Scientist: The target is a SAM-dependent methyltransferase from Pseudomonadota, possibly just one domain of it, and the binder is an 80-residue miniprotein.

Target sequence: MPSTVPESPSDWVVRWAPSVARGPVLDVASGPGRHARFFAARGFGVVAVDREPQQIPGVKFVQADLEKGSPWPFAGQRFGAIVVTNYLHRPLFASIADSLGEGGVLIYETFMIGHERFGRPANPDFLLRPGELREAFASLRILAFEEGEVGRPKPAMTQRICATKG

Starting binder: NILFPVSSEKDKRDQKEVLKLYKRIKKLAKSKDPETRRLARRWVSLFHFIKEKYPDDPERALRLYLETADPLFEALRRLQ

Structure prediction before any mutation:
Amino acid sequence: MPSTVPESPSDWVVRWAPSVARGPVLDVASGPGRHARFFAARGFGVVAVDREPQQIPGVKFVQADLEKGSPWPFAGQRFGAIVVTNYLHRPLFASIADSLGEGGVLIYETFMIGHERFGRPANPDFLLRPGELREAFASLRILAFEEGEVGRPKPAMTQRICATKG
Amino acid sequence: NILFPVSSEKDKRDQKEVLKLYKRIKKLAKSKDPETRRLARRWVSLFHFIKEKYPDDPERALRLYLETADPLFEALRRLQ
Repeated sequence: MPSTVPESPSDWVVRWAPSVARGPVLDVASGPGRHARFFAARGFGVVAVDREPQQIPGVKFVQADLEKGSPWPFAGQRFGAIVVTNYLHRPLFASIADSLGEGGVLIYETFMIGHERFGRPANPDFLLRPGELREAFASLRILAFEEGEVGRPKPAMTQRICATKG
Repeated sequence: NILFPVSSEKDKRDQKEVLKLYKRIKKLAKSKDPETRRLARRWVSLFHFIKEKYPDDPERALRLYLETADPLFEALRRLQ
């Protein structure tokens, strides 16, 4: 059985989607593909990657464990956008930046320090430090950066960035 | 198609600003430049998507419409 259609795309992704000029779009740690499906519906070529097997209609899916010392599966590929939500594995930051094509756009949103009072993840190793995405992607041109407490869709402490190569 | 029945003065003002933005997008969708047309048509699609995402929350939908303006202007600037 295919899974229930996932929750709608994050508002951060919807907000910054107009900045994406061309595909392909990479959805990192996609799960059932709420962002992959969103971009595919708008005419982009989309690649999704996740550790768990997924069936995402109209999307090229790559099953991979990005955290076990395995090579980045997209070496030599360039993307018009890379989307990362609710996922943090710091060793991937360089690979993500390197995989943007010219004019490519990174849209990244996940939990930061302070989130432990609301839920998981609570381990500081899986929470961004203040300003961390801005520092990690300082080689890119930062279009927007926001961090702090949000109330929707659930109370959370989040950090989010949109940045472009070029 | 993207409008809400709104009553608060804040939502009325926001909806006026959204209409101005939407009219500009619709004009861009008729541009002679193919890349500008494609970008604009995606925006029209995105506004309809936002309406469907928040059909009963005009404050949130209107805010999100307006928040797409900066990404749009960034994309348009890069086309030039």

Where is the site?

Colleague: It centers on a helical stretch of the target from D11 to S19, with F38, R42 and neighboring loops and strands. The binder meets it mainly with helices 2 and 3. All structures and outcomes here are computed, with none measured in a laboratory.

Scientist: Each trial modifies the incumbent, the best design so far. What about W43F with E74L?

Colleague: The pair is predicted to diminish binding sharply. In helix 2, W43 rests against target P18, while E74 in helix 3 forms a salt bridge with target R141 and touches L143. Phenylalanine is smaller and leucine uncharged, but the variant has no reliable placement, and either could be responsible.

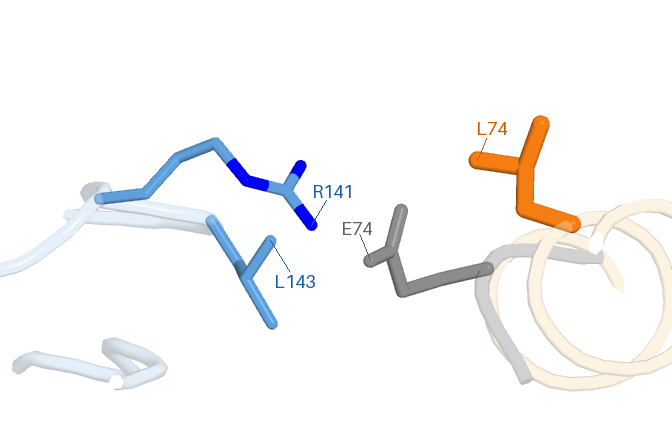
E74L overlaid on the earlier pose near target R141 and L143, with the old side chain gray, the new orange and target residues blue. Here and below, any dashes link polar atoms that lie close in one sampled model; the discussion ignores those that don't recur across predictions.

Scientist: And E67D, in helix 3?

Colleague: It is predicted to be tolerated, with no real gain. Both acids lie against target R15, so the shorter side chain apparently suffices. The incumbent stays.

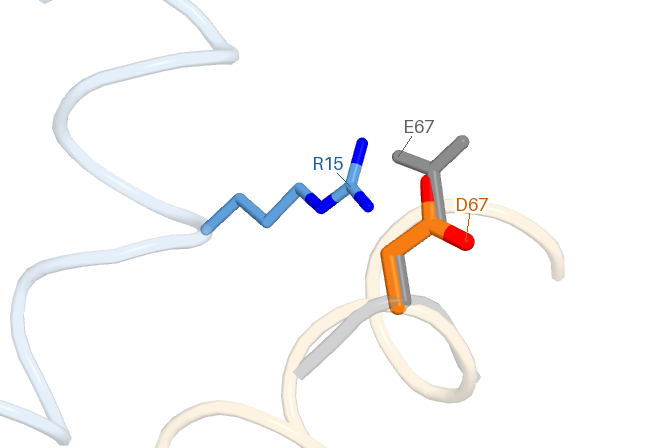
E67D beside target R15.

Scientist: What does R38L do in helix 2?

Colleague: It is predicted to boost binding and becomes the incumbent. Binder R38 hydrogen-bonds to the backbone of target A21 but sits near the positive target R22. Leucine makes no lasting contact, and binder E35 now pairs with R22. Relieving repulsion probably outweighs the lost hydrogen bond.

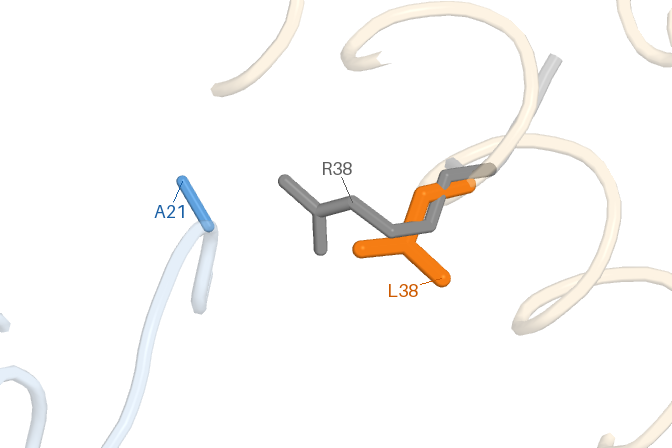
R38L near target A21.

Scientist: How about E35V with L64K?

Colleague: That variant is far less likely to bind, by the model, and has no dependable pose. Valine cannot keep E35's salt bridge to target R22, and lysine puts a charge where L64, in helix 3, nestles against target D11 and V14. Either could hurt.

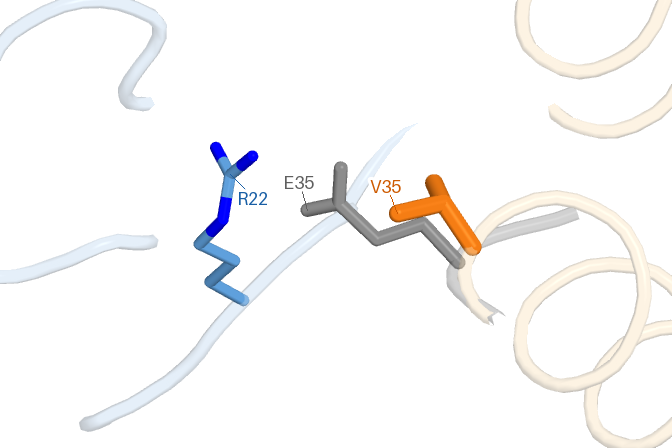
E35V overlaid on the earlier pose near target R22.

Scientist: And Y54F, in the loop between those helices?

Colleague: It is predicted to destabilize the complex. The substitution removes a hydroxyl, yet both rings only graze target D11, and binder A75 and L79 even gain contact with target A21. The contacts don't explain the loss.

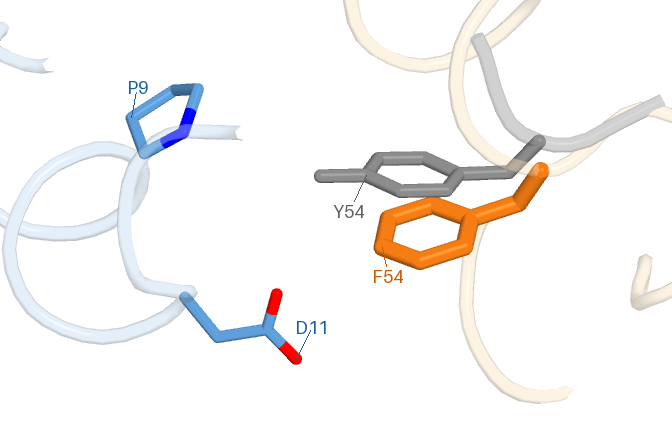
Y54F near target P9 and D11.

Scientist: What happens with R60L, in helix 3?

Colleague: It is predicted to be severely damaging. R60 forms a salt bridge with target D11, whereas leucine leans on target R152. Binder D57 also loses its bridge to R152, and L64 its contact with D11. Despite gains elsewhere, including an E67 bridge to target R15, these charge pairs seem hard to replace.

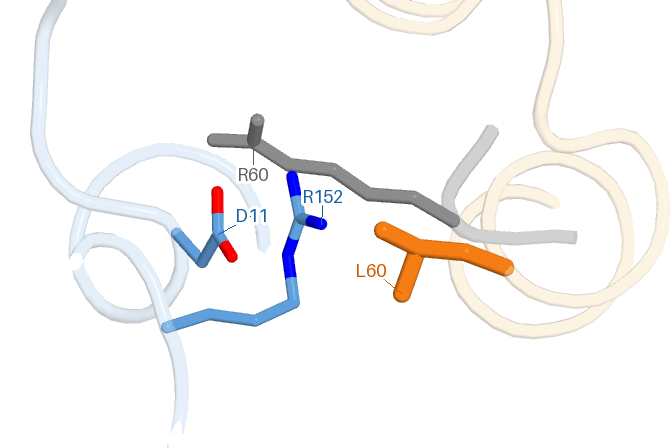
R60L with target D11 and R152.

Scientist: What about R42E and A75L together?

Colleague: They are predicted to destabilize the complex greatly. Binder R42, in helix 2, hydrogen-bonds to the backbones of target A21 and R42 and lies against F44. Glutamate cannot donate those bonds, and leucine adds bulk where A75 meets target S19. With no credible pose, their shares are unclear.

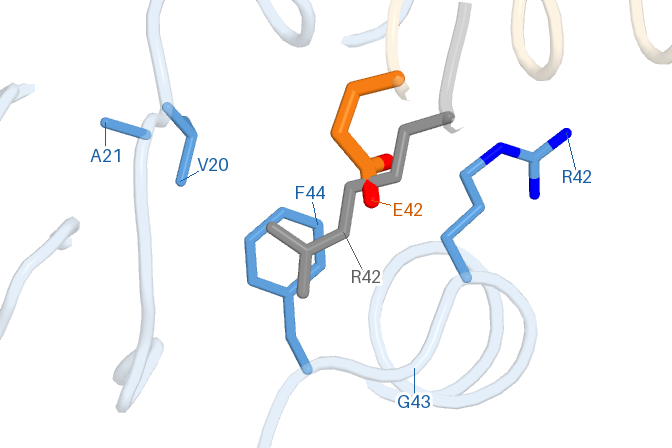
R42E near target V20, A21, R42, G43 and F44.

Scientist: And R42I with R63Q?

Colleague: By the model, this design is much less likely to bind. Isoleucine keeps the contact with target F44 but loses the backbone hydrogen bonds, and binder P71 leaves target S19. Neither residue at 63, in helix 3, engages the target consistently, so I suspect position 42, though it isn't isolated.

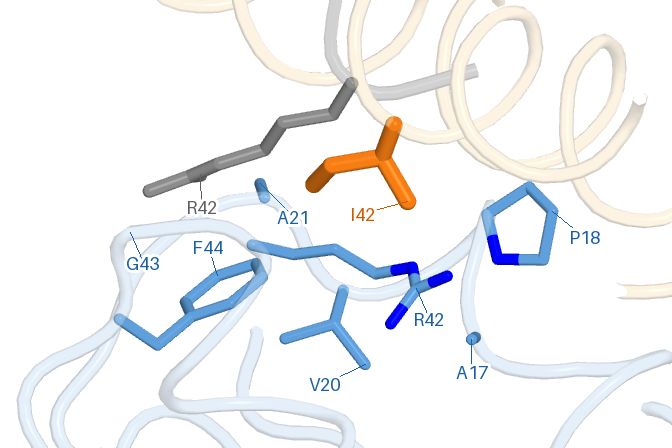
R42I among target residues including A21, R42 and F44.

Scientist: How do L72E and E74D fare in helix 3?

Colleague: They are predicted to diminish binding greatly. L72 skims target P18 and S19, and E74 reaches R141 and L143, but neither replacement holds a contact. Binder T68 and P71 also lose P18, and P71 loses W16. A charge near a nonpolar patch or a shortened acid could each disturb the helix's seating.

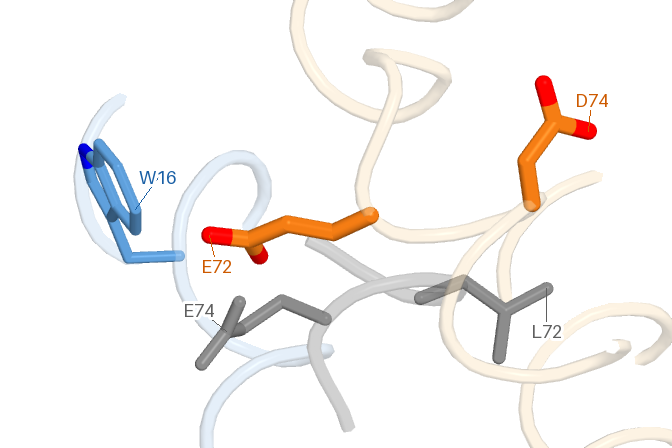
L72E and E74D near target W16, with the old binder overlaid on the new pose.

Scientist: What of R42E with S45W?

Colleague: The combination is predicted to be very damaging, and no trustworthy pose emerges. Binder position 42 again loses its hydrogen-bond donors, while a bulky tryptophan replaces a helix 2 serine that just brushes target R42. Charge reversal and crowding are both plausible causes.

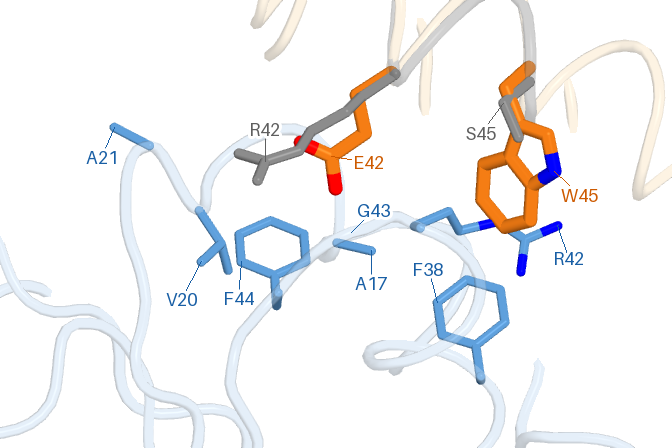
R42E and S45W overlaid on the earlier pose near target residues including A21, F38, R42 and F44.

Scientist: And R78Q, in helix 3?

Colleague: Predicted binding is essentially unchanged. R78 hydrogen-bonds to the backbone of target S19 but lies near the positive R141. Glutamine gives up both and settles against target G103, so the loss and the relief may cancel. The incumbent stays.

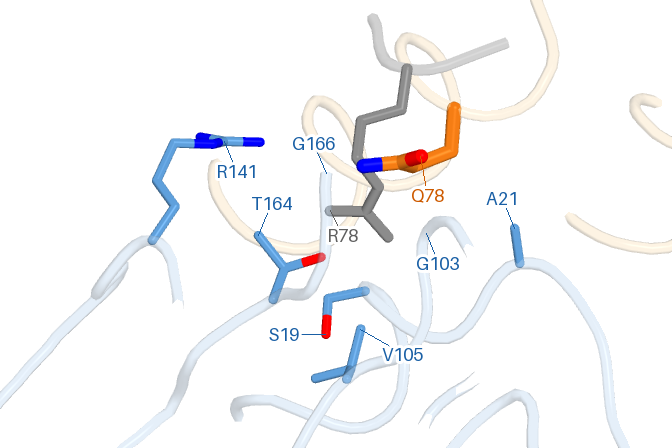
R78Q among target residues including S19, G103 and R141.

Scientist: What does S45E do?

Colleague: It is predicted to be tolerated, but isn't adopted. Serine scarcely reaches target R42, and glutamate forms no lasting salt bridge despite its opposite charge. Binder P71 gains a backbone hydrogen bond with target S19, while L64 loses D11.

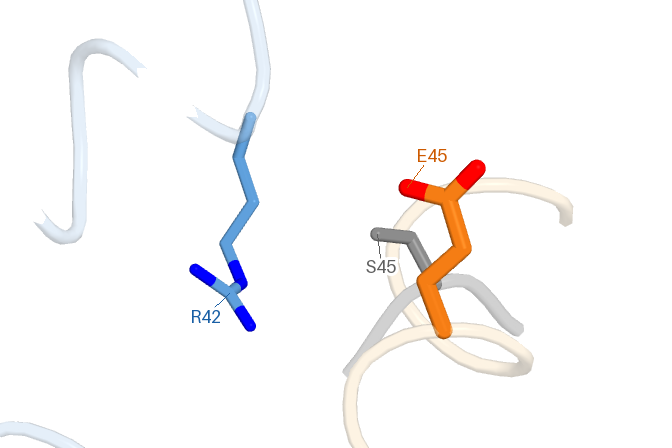
S45E near target R42.

Scientist: How about L39A with L72R?

Colleague: Together they are predicted to destabilize the complex strongly. Alanine loses the helix 2 contact that L39 makes with target A21. Arginine at 72 glances off target W16 and L143 instead of P18 and S19. Binder P71 and A75 lose S19, and E74 loses L143, suggesting that helix 3 shifts, though either substitution could contribute.

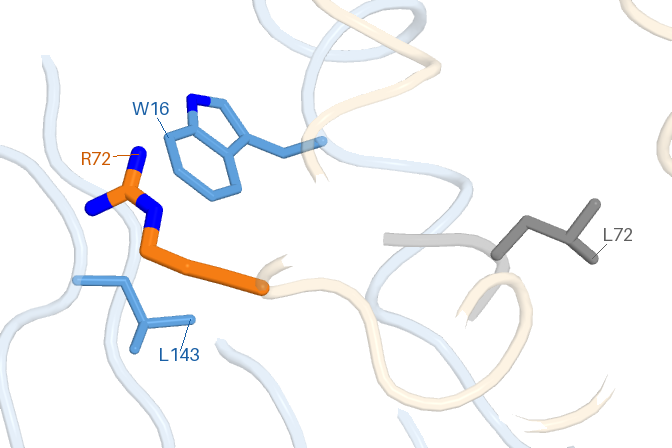
L72R near target W16 and L143, with the old binder overlaid on the new pose.

Scientist: And R60K with L79I, both in helix 3?

Colleague: The variant is about as likely to bind, by the model, so the incumbent stays. Lysine preserves the salt bridge to target D11, and position 79 stays at the fringe, near target R22. Compared with R60L, this suggests that positive charge is what matters at 60.

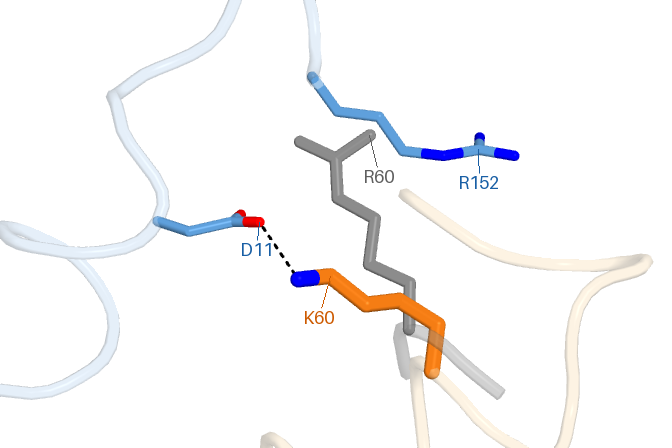
R60K with target D11 and R152.

Scientist: What about P71A with A75K, in the same helix?

Colleague: The pair is predicted to be advantageous and joins R38L in the new incumbent. Alanine keeps proline's contacts with target W16 and P18 but not S19, which position 75 still touches as lysine. Binder E67 gains a salt bridge to target R15. Target R42 trades its contacts with binder R42 and F49 for S45 and L46, and binder W43 leaves P18. Removing proline may let the helix sit better, but neither substitution is tested alone.

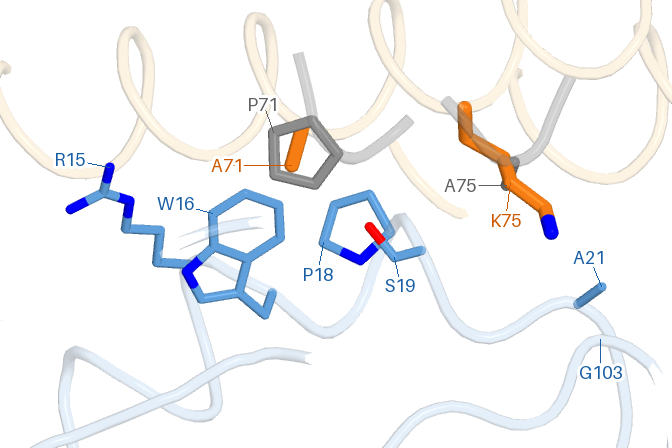
P71A and A75K among target residues including R15, W16, P18 and S19.

Scientist: And S45G with T68S?

Colleague: They are predicted to be tolerated, without displacing the incumbent. Glycine loses serine's hydrogen bond to target R42, which now touches binder F49 instead of L46. In helix 3, serine at 68 keeps target R15 and P18 but loses V14, presumably for lack of threonine's methyl. Both lost contacts seem dispensable.

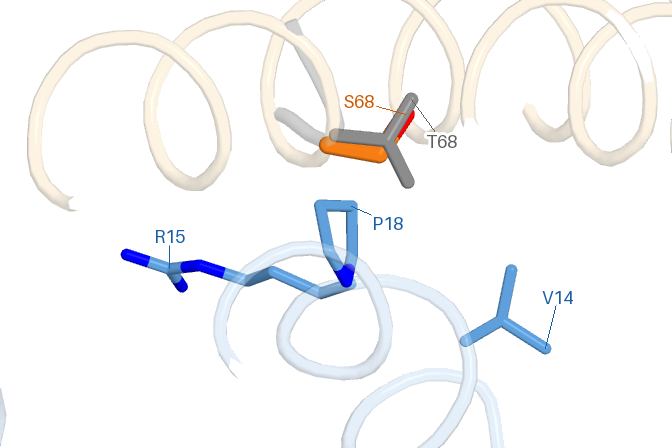
T68S with target V14, R15 and P18.

Scientist: What does R63N do?

Colleague: It is predicted to leave binding about the same, and isn't kept. In this incumbent R63 bridges to target D11, whereas asparagine holds no contact. Target R42 also trades binder S45 and L46 for F49. Binder R60 probably satisfies D11 well enough.

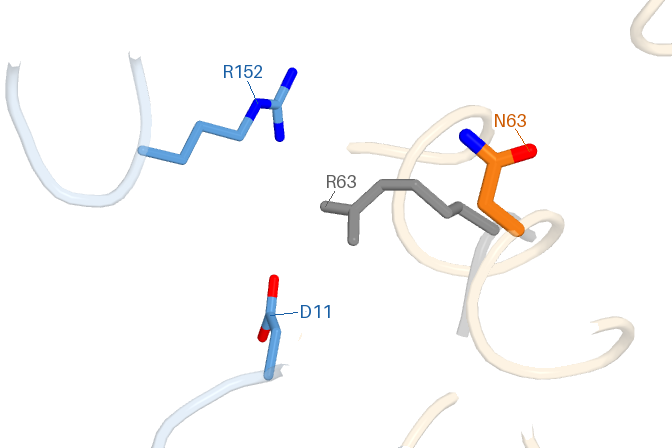
R63N near target D11 and R152.

Scientist: Which design is best overall?

Colleague: The one carrying R38L, P71A and A75K. It has a confidently modelled interface and is predicted to bind far better than the start.

Final binder: NILFPVSSEKDKRDQKEVLKLYKRIKKLAKSKDPETRLLARRWVSLFHFIKEKYPDDPERALRLYLETADALFEKLRRLQ

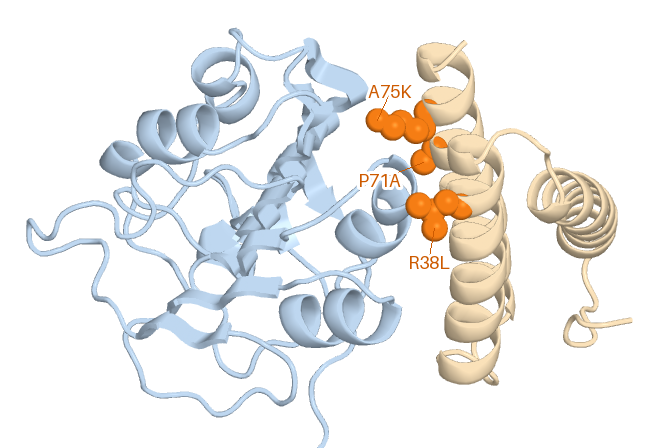
The final complex, with the target pale blue, the binder pale orange and side chains differing from the start as orange spheres.

Scientist: So what does this target want from a binder?

Colleague: The predictions favor a nonpolar core edged with complementary charges. Binder L46, F49, I50 and L64 cover target P9, V14, P18 and F38, while small residues at 68 and 71 sit against P18. Position 60 wants arginine or lysine for target D11, and acids at 57 and 67 suit target R152 and R15. Arginine at binder 42 reaches the target's A21 backbone and F44, and every variant replacing it fares much worse, though always alongside another substitution.

The predictions also favor leucine over arginine at 38, near target R22, and alanine at 71 together with lysine at 75. Positions 45, 63 and 78 accept some changes. Avoid losing the charge at 60 or the hydroxyl of Y54. On the weaker evidence of paired substitutions, avoid charges at 64 and 72 and replacements for E74.